# Designing an antibody Fv against mouse Stard4

StAR-related lipid transfer protein 4 (Stard4) is a sterol carrier, here from mouse. The site spanned a lysine-rich strand, a helical surface and neighbouring loops.

Target sequence: ASISTKLQNTLIQYHSIKEDEWRVAKKVKDVTVWRKPSEEFNGYLYKAQGVMDDVVNNVIDHIRPGPWRLDWDRLMTSLDVLEHFEENCCVMRYTTAGQLLNIISPREFVDFSYTVGYEEGLLSCGVSVEWSETRPEFVRGYNHPCGWFCVPLKDSPSQSLLTGYIQTDLRGMIPQSAVDTAMASTLANFYSDLRKGLR

Starting Fv: VH: QVQLQESGPGLVKPSQTLSLTCTVSGYSISSGYYWGWIRQHPGKGLEWIGSIYHSGSTYYNPSLKSLVTISADTSKNQFSLKLSSVTAADTAVYYCAREVEYYDSEGYMDVWGQGTTVTVSS VL: DIQMTQSPSSVSASVGDRVTITCKASQGINSYLAWYQQKPGKAPEPLIYAASYLQSGVPSRFSGSGSGTDFTLTISSLQPEDFATYYCQQSYSTPYTFGQGTKLEIK

Here is the predicted structure of the unmutated complex.
């Protein structure tokens, strides 16, 4: 639909942002996280990049909505597919654990998810959609256009280069420094956790 | 409640391999966290040596990369440090520590062992 | 590697005094900074992580502040048990690095 086309084009635009617009936010354990001000909300657009020791299809199958996500992603505490449109797109609702000693209380998100080909690899992207039902144990967050590009590593096709773009409005009353710390750490740990899950 | 205890020889000759073991009680190393080694040189500050995840993923200080091996034995709830080709510069107190990996800031050491003194001398 | 420089190298103060210790990073590290307390003959013990969050069990007289390159540990009313050496540590990038330490002596 038109949402999937706009979402895909937005992620491709982010993937074209020049290197000098980014500032490093964290660089640990073979993962680099950058950020720049978001044009979507009062916050940051984050970029993360690192090499995965697996092929594109398996990496993306562990990221996209599916049976493997809760096995490895320790931040994600639940995932429900609310509407299934086609093999490559759905609406999902997921929840996250509290962070920074519960300074960031558990969140829920309702996202449209879309996976599509990109060069020799895949793009799995998403954006939050309106959903009227809320649950009192969660704060409803909002993901602005976000996604993961995964392509084969040119000199080692059994490996993949995984690049993510994340801009999450956590909502609620959270100090900005806590948000900034949690977002960069979450992205670095996403790679660490995914690597453990692919084994 | 989580406790870490270093063990190993206190005296090592130059060019030999330093081998230390950290025994963890009150938490299973296969349940999470990174497990690290830090050393403190006489009259000097602290130096991070490296960290391991129980599945075998390791990260080392580049200044020591070719000399250090960290390993884990989940059946014994232990992790170990080997440092090859030691010199007098490797004389230090060696600590094992639990490295926070998620939600509380990666790279922070929230539980430390008591430390063990290693002297490299002829 | 990111160099962490602490000031002062030592400080003498009386019980009840307010003490401030600083830590400066050689480049921006956002808020990825921890503080440790080490008493003589003992291992370092965690005090503060993420620049300003107290470890469980740490007295509220300890506080941390700062972001970027300049960080501060403050003890609002010094107690006799606070005699120790204090270290900062960055976790912004590997290798993790520590400051050289600040020795706090009680008059």
């Amino acid at each position: 639909a038109s949402i999937s086309t706009k979402l895909q084009n937005t992620l491709i635009q982010y993937h074209s942002i020049k290197e000098d617009e980014w500032r490093v936010a964290k660089k640990v354990k073979d993962v680099t996280v950058w950020r720049k001000p978001s044009e979507e909300f009062n916050g940051y657009l984050y970029k993360a990049q690192g090499v995965m020791d697996d092929v594109v299809n398996n990496v993306i199958d562990h990221i996209r909505p599916g049976p493997w996500r809760l096995d490895w992603d320790r931040l994600m505490t639940s995932l429900d597919v609310l509407e299934h449109f086609e093999e490559n797109c759905c609406v999902m609702r997921y929840t996250t654990a509290g962070q920074l000693l519960n300074i960031i209380s558990p969140r829920e998100f309702v996202d449209f998810s879309y996976t599509v080909g990109y060069e020799e690899g895949l793009l799995s992207c998403g954006v939050s959609v309106e959903w009227s039902e809320t649950r009192p144990e969660f704060v409803r967050g909002y993901n602005h256009p976000c996604g993961w590009f995964c392509v084969p590593l040119k000199d080692s096709p059994s490996q993949s280069l995984l690049t993510g773009y994340i801009q999450t409005d956590l909502r609620g009353m959270i100090p900005q420094s806590a948000v900034d710390t949690a977002m960069a750490s979450t992205l670095a740990n996403f790679y660490s956790d995914l690597r453990k899950g692919l084994r | 409640q989580v406790q870490l205890q270093e063990s190993g020889p206190g005296l090592v000759k130059p060019s030999q391999t330093l081998s230390l073991t950290c025994t963890v009680s009150g938490y299973s190393i296969s349940s999470g966290y990174y497990w690290g080694w830090i050393r403190q040189h006489p009259g000097k500050g602290l130096e991070w040596i490296g960290s391991i995840y129980h599945s075998g993923s390791t990260y080392y200080n580049p200044s020591l990369k070719s000399l250090v091996t960290i390993s884990a034995d989940t059946s014994k709830n232990q992790f170990s440090l080997k440092l090859s080709s030691v010199t007098a510069a490797d004389t230090a107190v060696y600590y094992c520590a639990r490295e926070v990996e998620y939600y509380d800031s990666e790279g922070y050491m929230d539980v430390w062992g008591q430390g063990t003194t290693v002297t490299v001398s002829s | 590697d990111i160099q962490m420089t602490q000031s002062p190298s030592s400080v003498s103060a009386s019980v009840g005094d307010r003490v401030t210790i600083t830590c400066k990073a050689s480049q921006g590290i956002n808020s990825y900074l921890a503080w440790y307390q080490q008493k003589p003959g003992k291992a370092p013990e965690p005090l503060i992580y993420a620049a300003s969050y107290l470890q469980s069990g740490v007295p509220s007289r300890f506080s941390g502040s700062g972001s970027g390159t300049d960080f501060t540990l403050t003890i609002s009313s010094l107690q006799p048990e606070d005699f120790a050496t204090y270290y900062c540590q960055q976790s912004y990038s590997t290798p993790y690095t520590f400051g050289q330490g600040t020795k706090l002596e009680i008059k």

All structures and binding outcomes described here were computed, not measured. Binder residues carry H: (heavy chain) or L: (light chain), and target residues have no prefix. Numbering is sequential along each chain. Each mutant was built on the best design so far, called the template.

## 1. H:S57D, H:E101D, L:S93D

H:S57 hydrogen-bonded to R199, H:E101 formed salt bridges with R74 and K196, and L:S93 lay against K27. Predicted binding stayed about the same, so the starting template remained. H:D57 touched K196 and L:D93 still met K27, but H:D101 bridged only R74, and the H:E99 bridge to K29 disappeared. New H:Y102 contacts may have offset these losses.

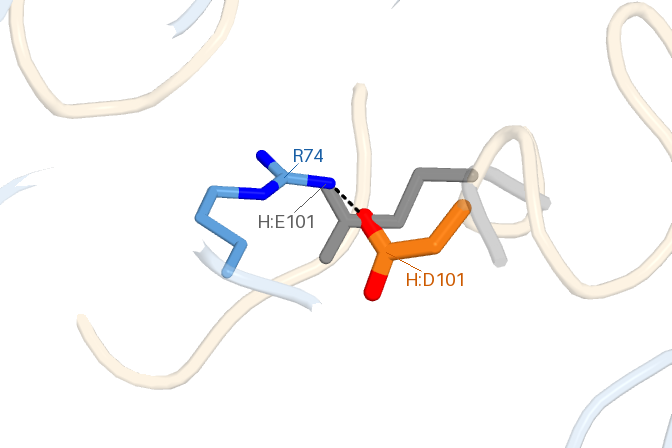
H:E101D near R74, with the old binder overlaid on the new pose (old side chain gray, new orange, target blue). These views use one predicted model apiece and draw its polar contacts as dashes; the description keeps to bonds found in a majority of the models.

## 2. H:E101D, L:S31Y, L:Y53L

H:E101 paired with R74 and K196, L:S31 grazed T181, and L:Y53 rested on I103. The modelled interaction was essentially unchanged, and the template stayed. H:D101 kept both bridges, while L:Y31 reached S177 and T181, perhaps compensating for the contact lost at L:L53.

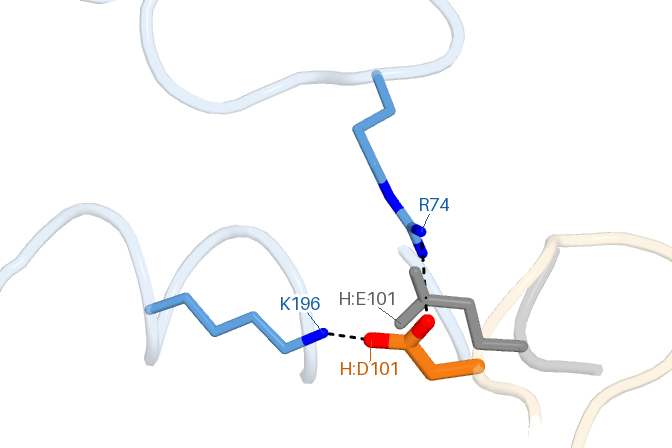
H:E101D with R74 and K196.

## 3. H:S57N, L:N30Y, L:Y92W

H:S57 hydrogen-bonded to R199 and L:N30 to the A25 backbone, while L:Y92 lay along V24 to K27. This mutant was a far better predicted binder and became the template.

The pose shifted. L:W92 bonded to the A25 backbone and packed against K26, T181 and A184; L:Y30 met D180 and T181; H:N57 touched R195. Elsewhere, H:Y103 gained R74 and N189, and H:E101 lost its R74 bridge. The larger indole may have helped by spanning strand and helix, though no change was tested alone.

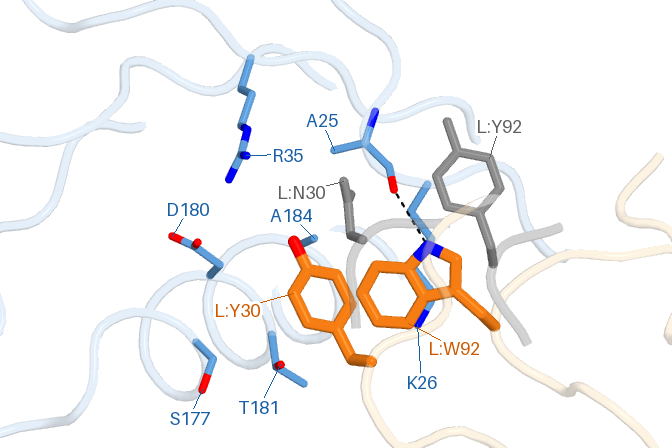
L:Y92W and L:N30Y with A25, K26, D180, T181 and A184.

## 4. H:E101D, H:S105T, L:K24R

H:E101 now bridged K196 and made a backbone hydrogen bond with R74; H:S105 and L:K24 had no lasting target contact. The modelled interaction got slightly stronger, and all three changes were kept. H:D101 restored the R74 bridge, H:Y103 gained a backbone bond with N189, and H:T105 and L:R24 stayed free. The shorter acid possibly suited the shifted pose; in mutants 1 and 2 it had no missing bridge to restore.

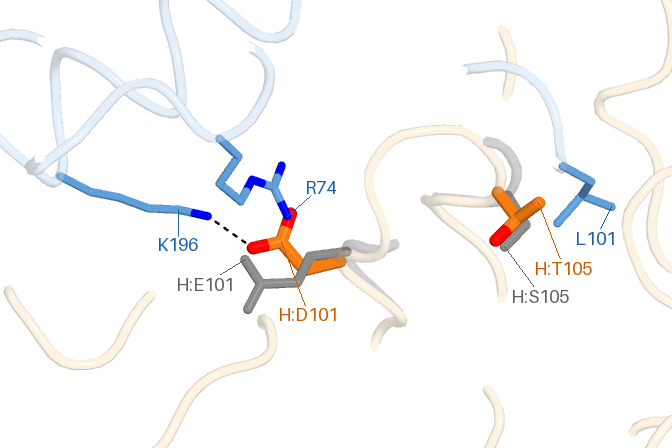
H:E101D and H:S105T with R74, L101 and K196.

## 5. H:Y102E, L:Y30N

H:Y102 only brushed R74, while L:Y30 covered D180 and T181. The result was a comparable predicted binder and was not adopted. H:E102 remained peripheral, and L:N30 hydrogen-bonded to T181, plausibly making up for the lost ring.

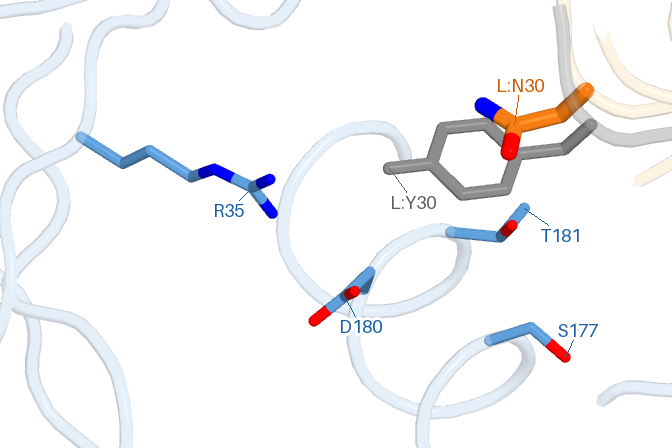
L:Y30N with R35, S177, D180 and T181.

## 6. H:Y102E

H:Y102, at the edge of R74, was changed alone. Expected binding held level, leaving the template in place. The glutamate formed no salt bridge, and a hydrogen bond to N189 passed from H:Y103 to H:E106. By comparison with mutant 5, the L:Y30 ring also appeared dispensable.

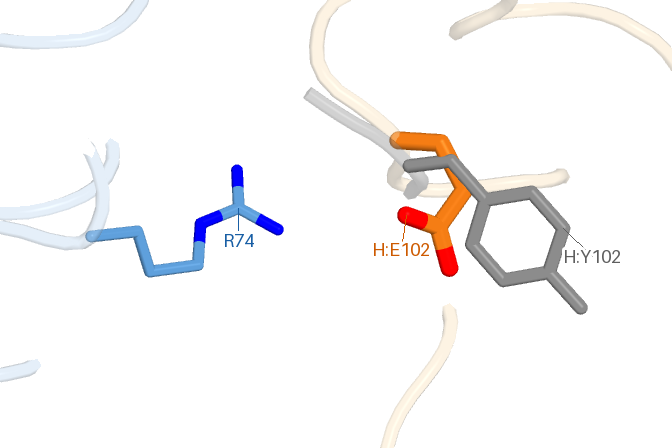
H:Y102E beside R74.

## 7. H:Y102T, H:T105I, L:Y53T

H:Y102 skimmed R74, H:T105 had no stable partner, and L:Y53 leaned on L101 of the target. The modelled interaction was about as strong as before, and nothing was kept. H:T102 still skimmed R74, while neither H:I105 nor L:T53 held the target, suggesting these positions contributed little.

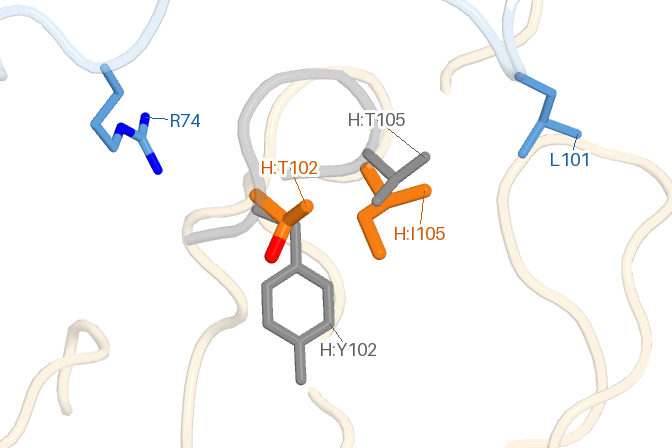
H:Y102T and H:T105I with R74 and L101.

## 8. L:Y53T, L:S93Y

L:Y53 touched L101, and L:S93 hydrogen-bonded to the K27 backbone. Predicted binding was similar, so the template stood. L:T53 lost contact, while L:Y93 lay against K26 and K27. Rings can pack along lysine's hydrocarbon stem, but here that apparently only balanced what was given up.

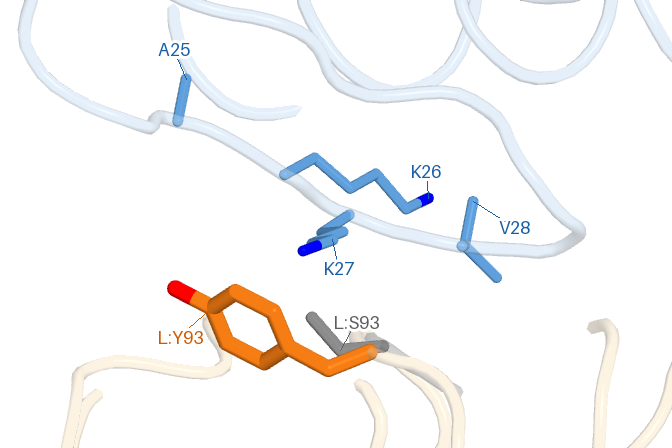
L:S93Y with A25 to V28.

## 9. H:Y102E, L:Y53T, L:S93Y

H:Y102 grazed R74, L:Y53 met L101, and L:S93 bonded to K27. The combination was expected to bind about equally well and was set aside. L:Y93 again covered K26 and K27, and CDR-H2 gained contacts with R195 and R199, perhaps offset by losing the bond between H:Y103 and N189.

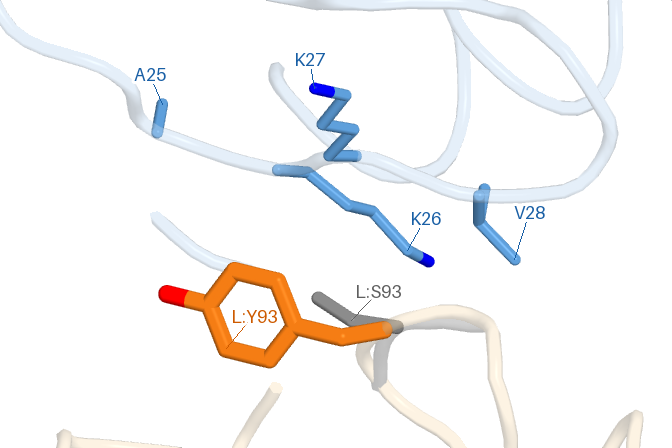
L:S93Y beside A25, K26, K27 and V28.

## 10. H:T105I, L:G28E, L:S93Y

Neither H:T105 nor L:G28 engaged the target steadily; L:S93 bonded to the K27 backbone. This was a slightly better predicted binder and became the template. L:Y93 packed against K26 and K27, and L:W92 added S185, while H:I105 and L:E28 found no partner. Mutant 8 had gained the same packing without benefit, so the contacts did not clearly explain the improvement.

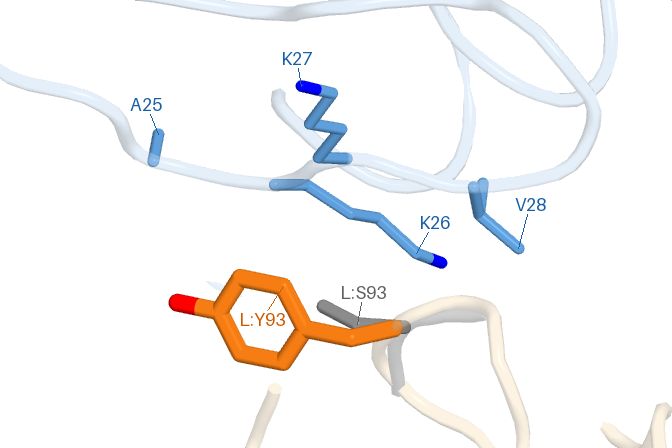
L:S93Y and the A25 to V28 strand.

## 11. H:Y102E, L:E28D, L:Y53T

H:Y102 brushed R74, L:E28 had no regular contact, and L:Y53 rested on L101. Modelled strength hardly moved, and the template was retained. None of the new residues gripped the target. H:E106 replaced H:Y103 in bonding to N189, seemingly an even exchange.

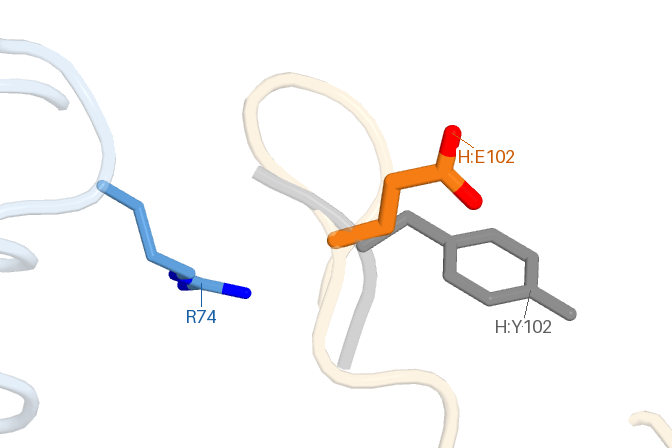
H:Y102E with R74.

## 12. L:T94H

L:T94 paired backbone to backbone with K27, packed against V28 and hydrogen-bonded to the K29 backbone. The mutant was a far poorer predicted binder and was discarded. No reliable pose emerged, so its contacts could not be read. Probably the small, branched threonine fitted this strand in a way the bulkier histidine could not.

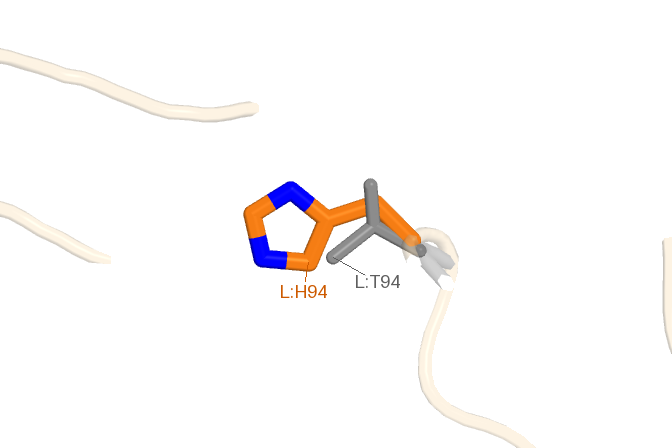
L:T94H, with the old binder overlaid on the new pose and no target residue near enough to draw.

## 13. H:Y102E, L:Y53T

H:Y102 made glancing contact with R74, and L:Y53 sat on L101. Predicted affinity was much the same, and neither change was carried forward. Contacts largely repeated those of mutant 11, suggesting that the length of the acid at L:28 mattered little.

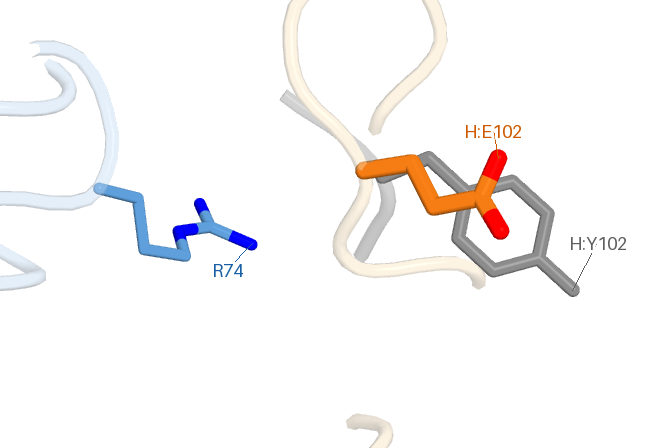
H:Y102E next to R74.

## 14. L:Y93E

L:Y93 lay against K26 and K27. The modelled interaction got neither clearly stronger nor weaker, so the template stayed. L:E93 touched both lysines and bonded to the K27 backbone without forming a salt bridge, implying that this position did not require a ring.

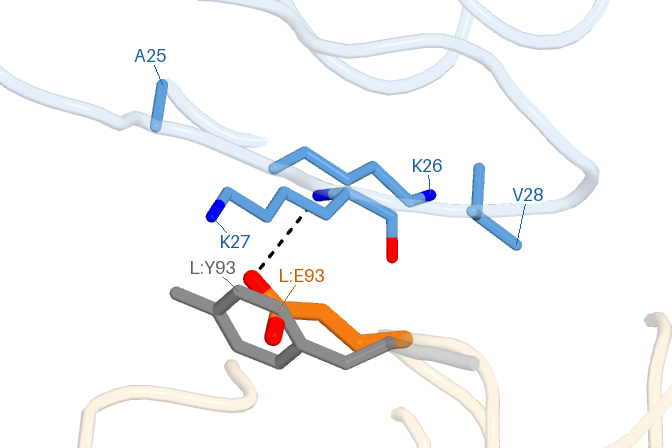
L:Y93E with A25 to V28.

## The best design and what the predictions favored

Mutant 10 was the best overall and was expected to be a far stronger binder than the start, with a confidently modelled interface. It carried H:S57N, H:E101D, H:S105I, L:K24R, L:G28E, L:N30Y, L:Y92W and L:S93Y.

Final Fv: VH: QVQLQESGPGLVKPSQTLSLTCTVSGYSISSGYYWGWIRQHPGKGLEWIGSIYHSGNTYYNPSLKSLVTISADTSKNQFSLKLSSVTAADTAVYYCAREVDYYDIEGYMDVWGQGTTVTVSS VL: DIQMTQSPSSVSASVGDRVTITCRASQEIYSYLAWYQQKPGKAPEPLIYAASYLQSGVPSRFSGSGSGTDFTLTISSLQPEDFATYYCQQSWYTPYTFGQGTKLEIK

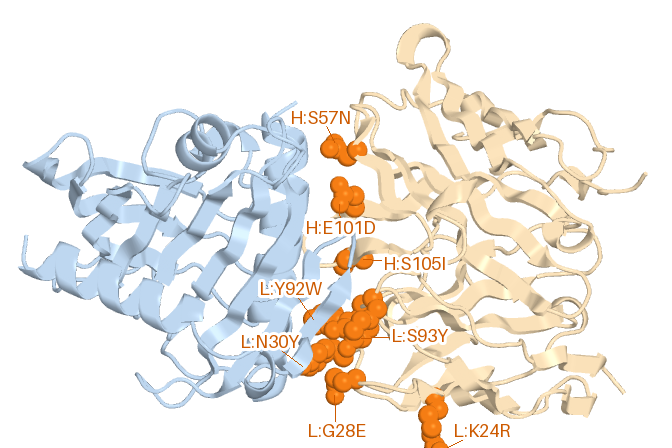
The final complex, with the target pale blue, the binder pale orange and changed side chains as orange spheres.

The predictions favored a CDR-L3 fitted closely along A25 to K29: threonine at L:94, L:Y96 hydrogen-bonding to K29, and a large aromatic at L:92 reaching the helix at T181 and A184. That tryptophan arrived with the largest gain, although its share was never isolated. In CDR-H3, the favored design set acids at H:99 and H:101 against K29 and K196, the H:Y103 ring against R74, L75 and N189, and H:D104 against Q99 and L100.

Positions H:102, L:30, L:53 and L:93 tolerated both aromatic and smaller polar residues, and simply adding acids near basic target residues brought no predicted gain. The change to avoid was histidine at L:94 and, by inference, other bulky side chains there.